Interviewer: The target is 23S rRNA (pseudouridine(1915)-N(3))-methyltransferase RlmH from Criibacterium bergeronii: MNIQIITKRPEEKNMSEVTKEYKKRLSGYCNLKIVEKADSQKAYKIFVNAKNKYITSEDLAKKLSDIMIDGNSDIAFFTGEKPDNTDYDFTLTSLEVSEDMKLCMLLEQIYRAFKINNNEAYHK

The starting minibinder is: MDKKFLKLFMKELEEKALSKNASVEDVIDAVEAANLLRDFELSLEKNKEKLKDKEFRRKLFSAYKKEFKKIFEKGAKEGEKSLKKFLNQ

Computed backbone of the complex, before any changes:
Amino acid sequence: MNIQIITKRPEEKNMSEVTKEYKKRLSGYCNLKIVEKADSQKAYKIFVNAKNKYITSEDLAKKLSDIMIDGNSDIAFFTGEKPDNTDYDFTLTSLEVSEDMKLCMLLEQIYRAFKINNNEAYHK
Amino acid sequence: MDKKFLKLFMKELEEKALSKNASVEDVIDAVEAANLLRDFELSLEKNKEKLKDKEFRRKLFSAYKKEFKKIFEKGAKEGEKSLKKFLNQ
């Protein structure tokens, strides 16, 4: 399973170390990369800044499971501008946050989703 | 629950996470709390009608108060005014 997050650049050194930590935590579930441009048109595309499309962590976990069961090996999350076509849209948060905080919140939601799908206790 | 309060609480969490002196663990704790706040907001929206019932509202708030306490007992720092206000409701 390959996951890309297409984001505007993280600017803070602490965010670079934070994303490295999430890559480590996720390494048992997927190959994660954080990029400024998508490198494949074949990825299942998810936009996270839709209006009024709220989902729970359980909803996201089910969505990721369904994507994988359908035979998709690549998922791309878009935290900045919406690409021309997306396969799924949701609202990451309705509260205004910086791009760096949005990236970290998304990373944490993806981690939660994998933990839920593997029946693991989240955040002991 | 007041949307203004949720916005202020999220702002405080972001400021903590983006602080120059924040460790990686401090940032992760703030991000976990931010996502818990997101889950709380979502629960309020999903349960608008049930929130008219005082007992349901009490149980929902109690559950989220417990989760916030867990995060902040691990790496709690002084000066989190919105958290204290939330926990006292």
């Amino acid at each position: 399973m390959n996951i890309q997050i297409i984001t505007k650049r993280p600017e803070e050194k602490n965010m670079s170390e934070v994303t490295k930590e999430y890559k480590k935590r996720l390494s048992g579930y997927c190959n994660l990369k954080i990029v400024e441009k998508a490198d494949s048109q074949k990825a299942y595309k998810i936009f996270v800044n839709a209006k009024n499309k709220y989902i729970t962590s359980e909803d996201l976990a089910k969505k990721l499971s369904d994507i994988m069961i359908d035979g998709n090996s690549d998922i791309a999350f878009f935290t900045g501008e919406k690409p021309d076509n997306t396969d799924y849209d949701f609202t990451l948060t309705s509260l205004e946050v910086s791009e760096d905080m949005k990236l970290c919140m998304l990373l944490e939601q993806i981690y939660r989703a994998f933990k839920i799908n593997n029946n693991e206790a989240y955040h002991k | 629950m007041d949307k203004k309060f949720l916005k202020l609480f999220m702002k405080e969490l972001e400021e903590k996470a983006l602080s120059k002196n924040a460790s990686v663990e401090d940032v992760i704790d703030a991000v976990e709390a931010a996502n818990l706040l997101r889950d709380f907001e979502l629960s309020l929206e999903k349960n608008k009608e049930k929130l008219k019932d005082k007992e349901f509202r009490r149980k929902l708030f109690s559950a989220y108060k417990k989760e916030f306490k867990k995060i902040f007992e691990k790496g709690a720092k002084e000066g989190e005014k919105s958290l204290k206000k939330f926990l006292n409701q």

Designer: All structures and binding effects here are model predictions, so experiments might show something different.

Interviewer: Would the binder with asparagine in place of Arg38 bind more weakly or more strongly?

Designer: Probably neither; the prediction is roughly equal. Arginine hydrogen-bonds to the backbone of target Ile55, Thr91 and Leu92. The shorter asparagine keeps the Leu92 bond and adds target Thr93, which may compensate. The starting design stays the parent, the design that each round builds on.

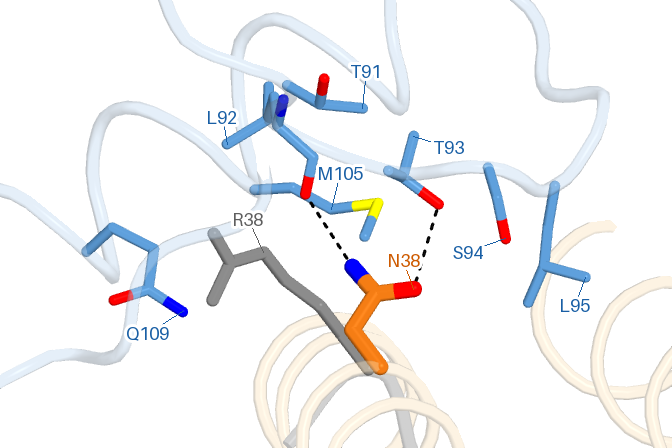
Asparagine (orange) in place of Arg38 (gray), with target residues in blue, including Thr91, Leu92 and Thr93. Only one of the repeated predictions is pictured each time, with dashes for its possible hydrogen bonds; the text counts only contacts that most of the models share.

Interviewer: What's the binding outcome of valine in place of Lys7 and tyrosine in place of Asn35?

Designer: A predicted reduction. Tyrosine preserves hydrogen bonds to target Met105 and Gln109 but loses contact with Glu108, while valine gives up a slight touch on target Leu95. The ring may fit poorly, though neither mutation is isolated.

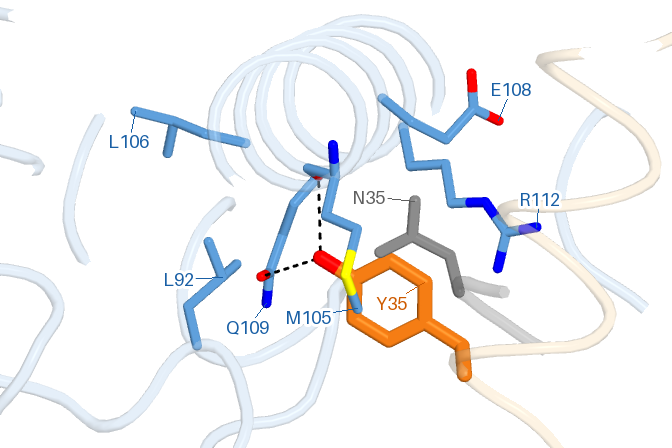
Tyrosine in place of Asn35, near target Met105, Glu108 and Gln109.

Interviewer: With serine in place of Leu6 and lysine in place of Glu14, does the binder hold on as well?

Designer: No, it is predicted to hold less well. Serine loses leucine's hydrophobic contact with target Leu95, and lysine loses glutamate's hydrogen bonds to target Ser98. Either could loosen the binder's first helix.

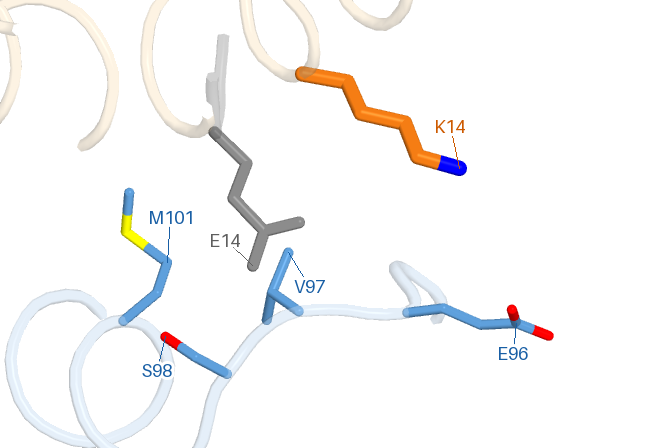
Lysine in place of Glu14, near target Glu96, Val97, Ser98 and Met101.

Interviewer: True or false: tyrosine in place of Lys7 weakens binding.

Designer: False; modelled binding is roughly equal. Lysine only grazes target Leu95, and tyrosine merely brushes Leu95 and Glu96, suggesting a peripheral position.

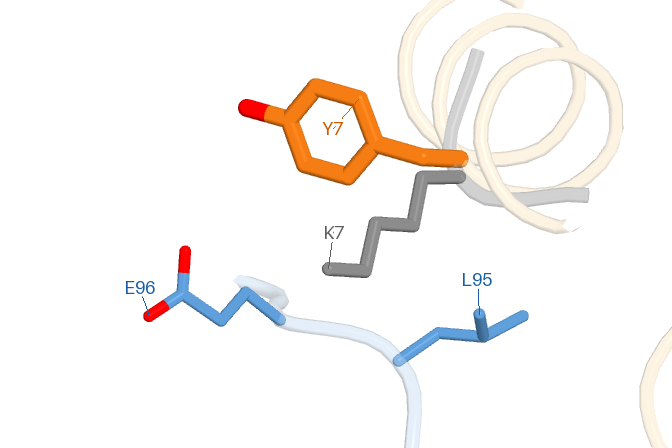
Tyrosine in place of Lys7, near target Leu95 and Glu96.

Interviewer: Claim: valine in place of Leu18 with phenylalanine in place of Glu45 makes a better binder. Agree or disagree?

Designer: Agree; predicted binding is far better, and this becomes the parent. In the second helix, Glu45 has no lasting contact, whereas phenylalanine rests against target Tyr54. In the first, position 18 trades target Met15 for Glu12. Aromatic packing plausibly helps, but the mutations cannot be credited separately.

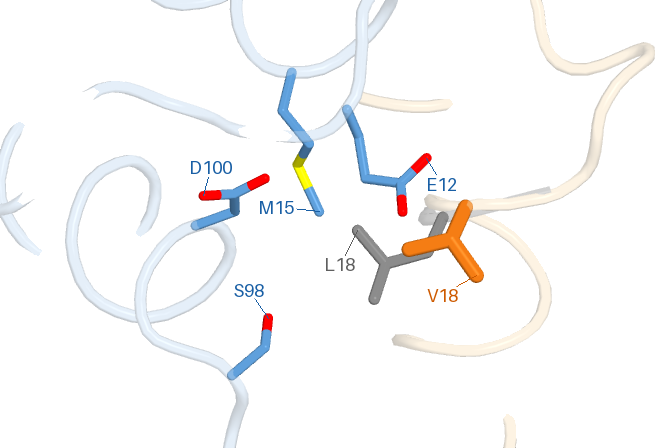
Valine in place of Leu18, near target Glu12 and Met15.

Interviewer: In which direction does lysine in place of Ser19 push binding?

Designer: Nowhere, in the prediction. This loop position goes from grazing target Asn14 to bonding it through the backbone, but binder Ala22 loses its own bond there, perhaps an even exchange.

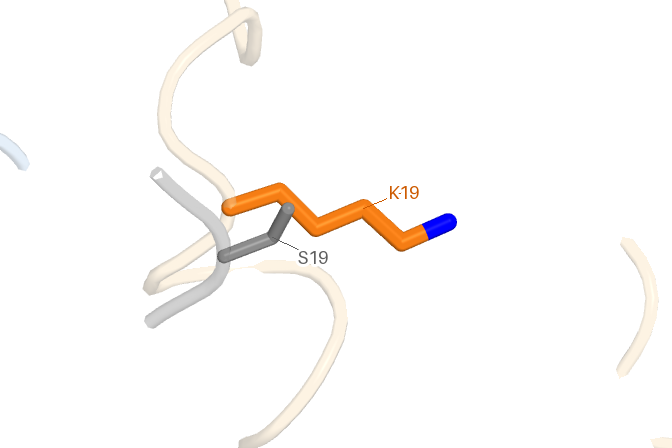
Lysine in place of Ser19, with no target residue close enough to draw.

Interviewer: Would valine in place of both Ala34 and Leu42 make binding weaker or stronger?

Designer: Stronger, the model predicts, so this is the new parent. Val34 keeps alanine's contact with target Met105 and reaches Met101, possibly filling that hydrophobic patch better. Val42 retains leucine's target partners, Tyr54, Ile55 and Thr56. Either mutation could contribute.

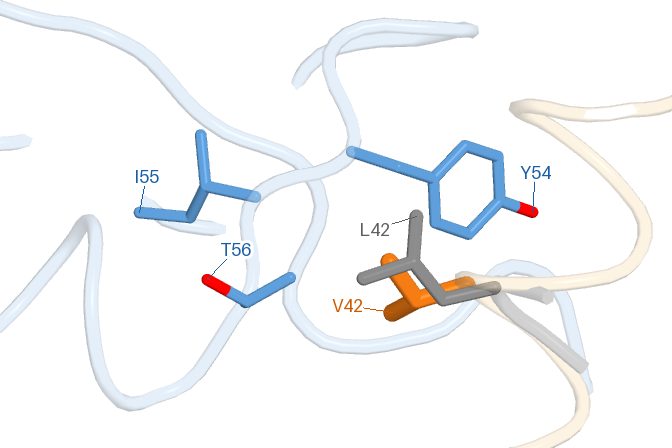
Valine in place of Leu42, near target Tyr54, Ile55 and Thr56.

Interviewer: What's the outcome of histidine in place of Ala22 and aspartate in place of Glu41?

Designer: A large reduction in predicted binding. The parent's Glu41 hydrogen-bonds to target Tyr54, Thr93 and Ser94. Aspartate has the same charge but loses them all, probably because it is shorter. The binder's loop also loses its backbone bond from position 22 to target Asn14.

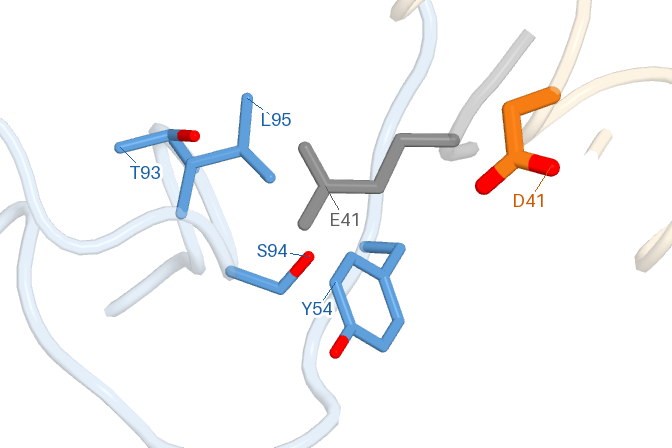
Aspartate in place of Glu41, near target Tyr54, Thr93 and Ser94.

Interviewer: Does the binder hold on as well with phenylalanine in place of Asn35?

Designer: No, its predicted hold is far weaker. The ring lies against target Glu108, Gln109 and Arg112 but cannot supply asparagine's side-chain hydrogen bond to Gln109. Together with the tyrosine round, this suggests the site suits a compact polar group.

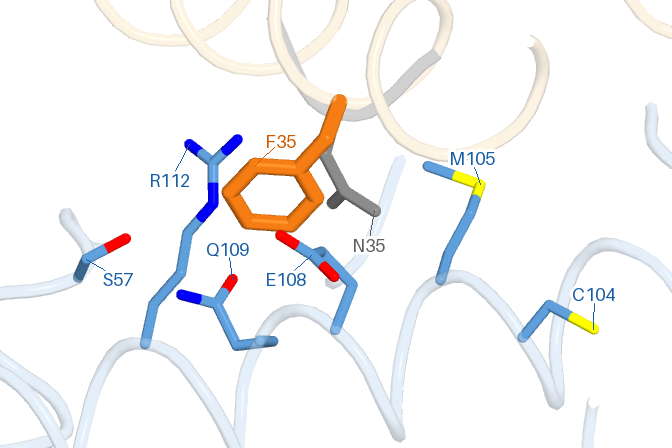
Phenylalanine in place of Asn35, near target Glu108, Gln109 and Arg112.

Interviewer: True or false: with arginine in place of Lys7 and isoleucine in place of Val31, it binds less tightly.

Designer: False; computed binding is about level. Isoleucine keeps target Cys104 and exchanges target Met101 for target Val18, both hydrophobic. Position 7 still just skims target Leu95.

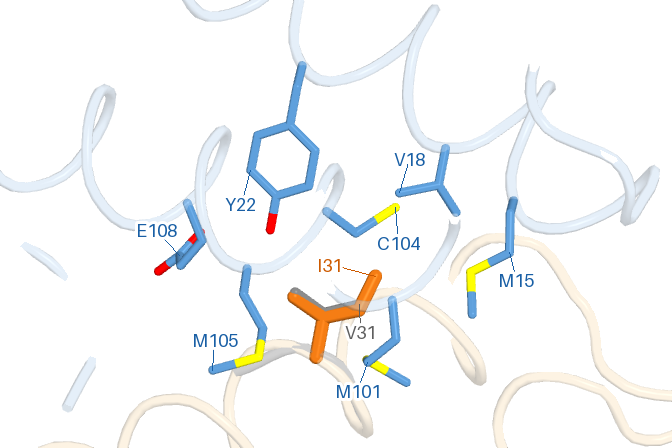
Isoleucine in place of Val31, near target Val18, Met101 and Cys104.

Interviewer: Claim: arginine in place of Lys7, alone, beats the parent. Agree?

Designer: Disagree; it's predicted to be about equal. Both side chains are positively charged and make only glancing contact with target Leu95.

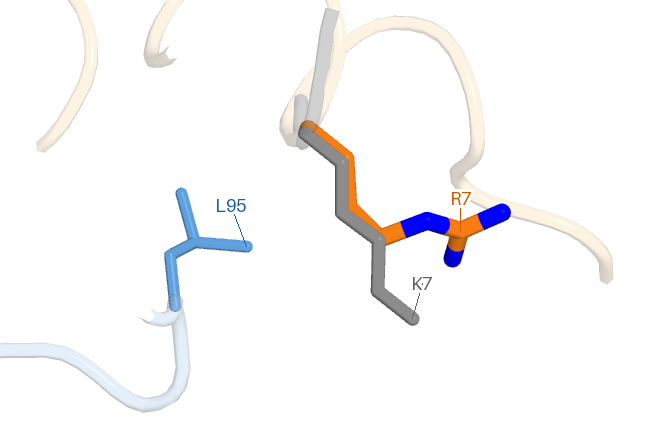
Arginine in place of Lys7, near target Leu95.

Interviewer: Which way does alanine in place of Leu36 push binding?

Designer: Predicted binding stays put. Leucine and alanine both scarcely reach target Arg112, so trimming the side chain probably sacrifices little.

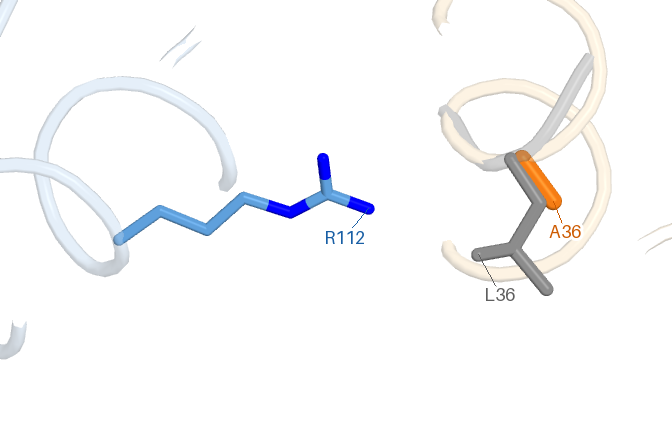
Alanine in place of Leu36, near target Arg112.

Interviewer: Would glycine in place of Ala17 and proline in place of Val42 weaken binding or strengthen it?

Designer: They are predicted to weaken it greatly. Proline loses the packing against target Tyr54, Ile55 and Thr56, and glycine loses alanine's faint contacts. The binder shifts, and its Glu14 releases target Ser98. Both new residues tend to destabilize helices, which may explain this.

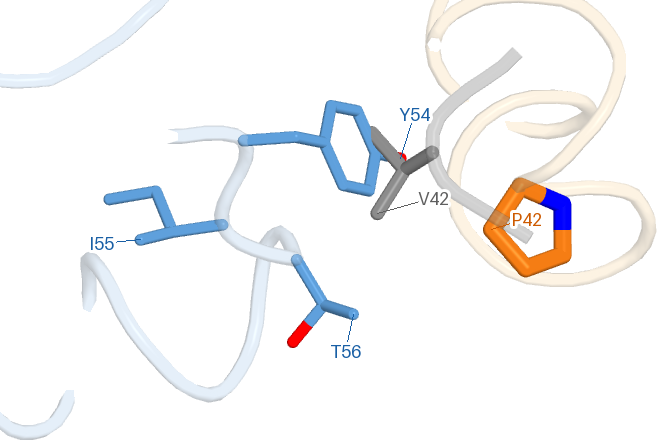
Proline in place of Val42, near target Tyr54, Ile55 and Thr56.

Interviewer: What comes of lysine in place of Ala22 and phenylalanine in place of Asp39?

Designer: A large drop in computed binding. The uncharged ring cannot replace aspartate's salt bridge to target Arg112, and position 22 loses its backbone bond to target Asn14. That bond also disappears in neutral rounds, so the salt bridge seems the likelier cause, though it is not isolated.

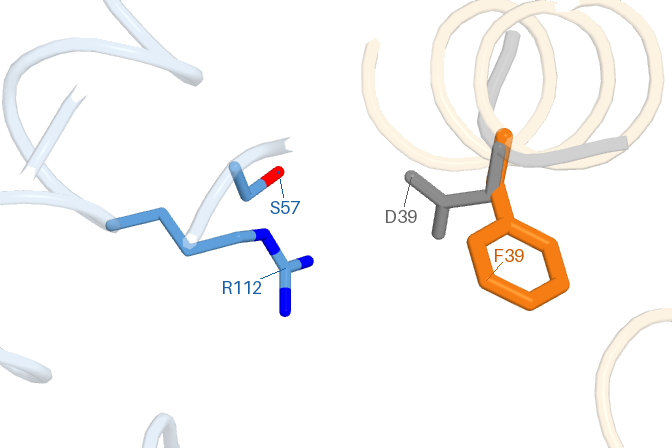
Phenylalanine in place of Asp39, near target Ser57 and Arg112.

Interviewer: With glutamate in place of Ile28 and lysine in place of Glu41, does it hold on as before?

Designer: No, far less well in the prediction. Isoleucine sits against target Val18 and Glu21; glutamate gains a salt bridge to target Arg25 but brings like charge near Glu21. Lysine forfeits the hydrogen bonds to target Tyr54, Thr93 and Ser94. Repulsion and lost bonds may both matter.

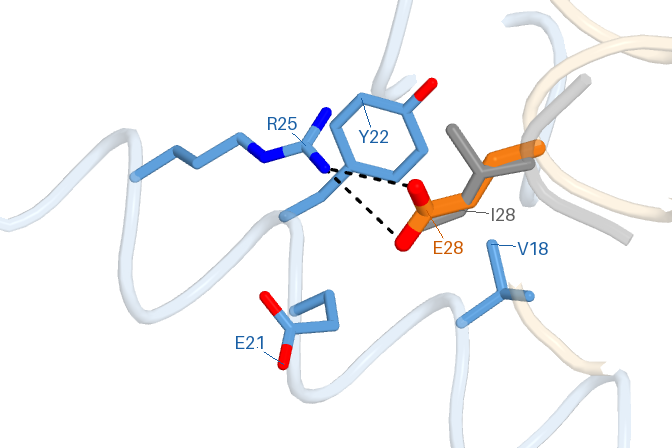
Glutamate in place of Ile28, near target Val18, Glu21 and Arg25.

Interviewer: True or false: valine in place of Met10 with tryptophan in place of Glu41 loosens binding.

Designer: True, by a wide predicted margin. Valine keeps target Leu95 but lacks methionine's reach to Val97. Tryptophan finds no stable contact where glutamate has a polar network, so bulk appears to be no substitute.

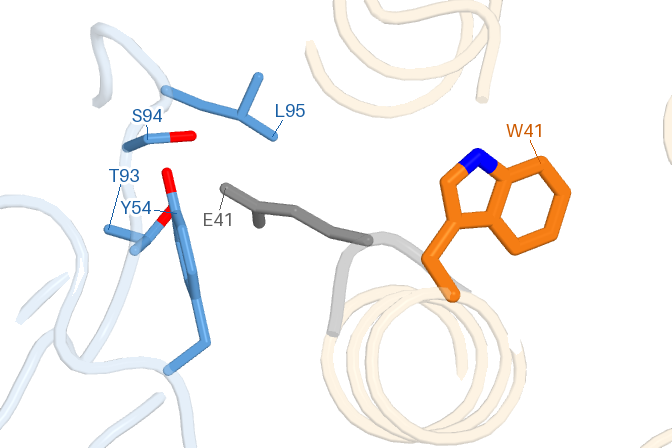
Tryptophan in place of Glu41, near target Tyr54, Thr93 and Ser94.

Interviewer: Claim: serine in place of Val27 improves on the parent. Agree or disagree?

Designer: Agree; it is expected to bind better and becomes the parent. Valine leans on target Asn14 and Val18, whereas serine hydrogen-bonds to Asn14. A small hydroxyl group probably suits that amide better.

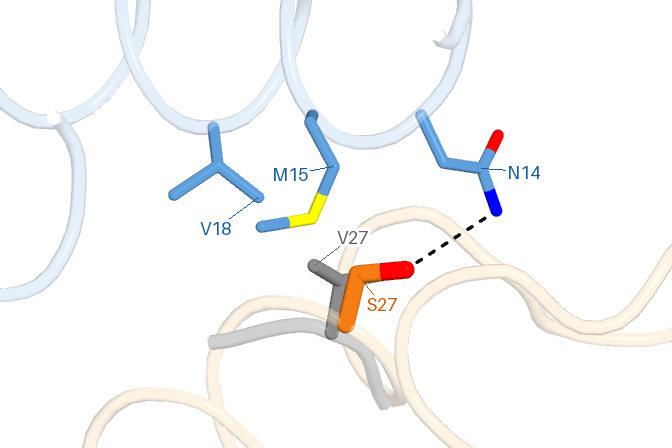
Serine in place of Val27, near target Asn14, Met15 and Val18.

Interviewer: In which direction do lysine in place of Glu67 and leucine in place of Phe68 push binding?

Designer: Sharply downward, the model predicts. In the third helix, position 67 loses only a faint touch on target Lys124, and neither residue at 68 steadily meets the target. Those contacts don't explain the size of the drop, although elsewhere binder Glu32 loses its salt bridge to target Arg25.

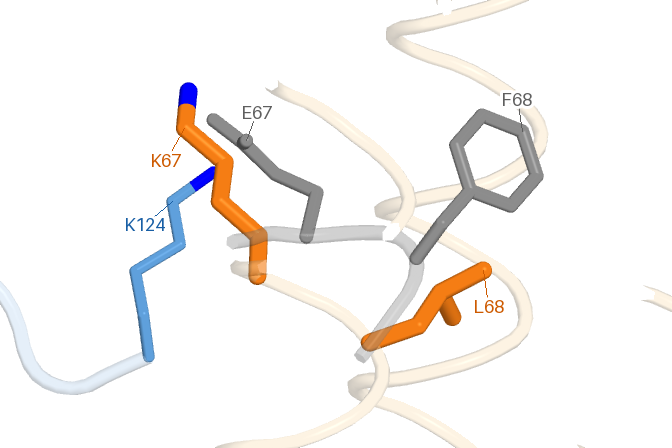
Lysine in place of Glu67 and leucine in place of Phe68, with target Lys124.

Interviewer: Which design comes out best?

Designer: The one carrying Val18, Ser27, Val34, Val42 and Phe45. Its interface is confidently modelled, and it is predicted to bind far better than the start: MDKKFLKLFMKELEEKAVSKNASVEDSIDAVEAVNLLRDFEVSLFKNKEKLKDKEFRRKLFSAYKKEFKKIFEKGAKEGEKSLKKFLNQ

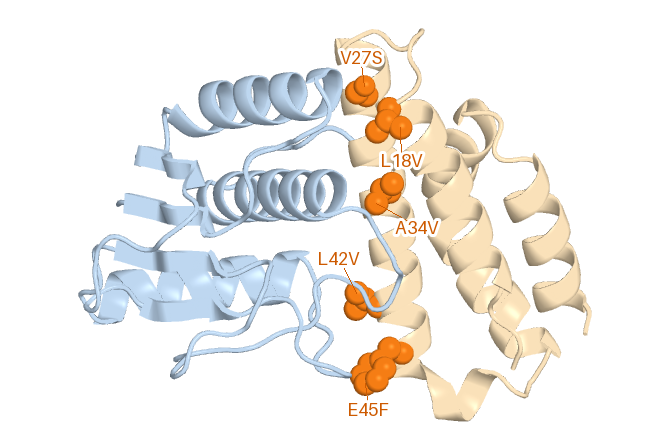
The whole final complex, target pale blue and binder pale orange, with side chains that differ from the start as orange spheres.

Interviewer: What does this target want from a binder?

Designer: The predictions favor a second helix that mixes hydrophobic packing with well-placed polar groups. Binder Val31 and Val34 cover the patch of target Met101, Cys104 and Met105, while binder Val42 and Phe45 meet target Tyr54. From the first helix, Leu6 and Met10 cover target Leu95, and binder Glu14 bonds to target Ser98.

Among the binder's other polar positions, they favor serine at 27 for target Asn14, asparagine at 35 for Gln109, aspartate at 39 for Arg112, and glutamate at 41 for Tyr54, Thr93 and Ser94. Of these, only 27 and 35 have support from single mutations.

Binder positions 7, 19, 31, 36 and 38 tolerate some variation. The predictions argue against aromatic rings at 35 and, from paired mutations, against replacing the acids at 14, 39 or 41, adding negative charge at 28, putting glycine or proline in the contacting helices, or changing Glu67 and Phe68 together.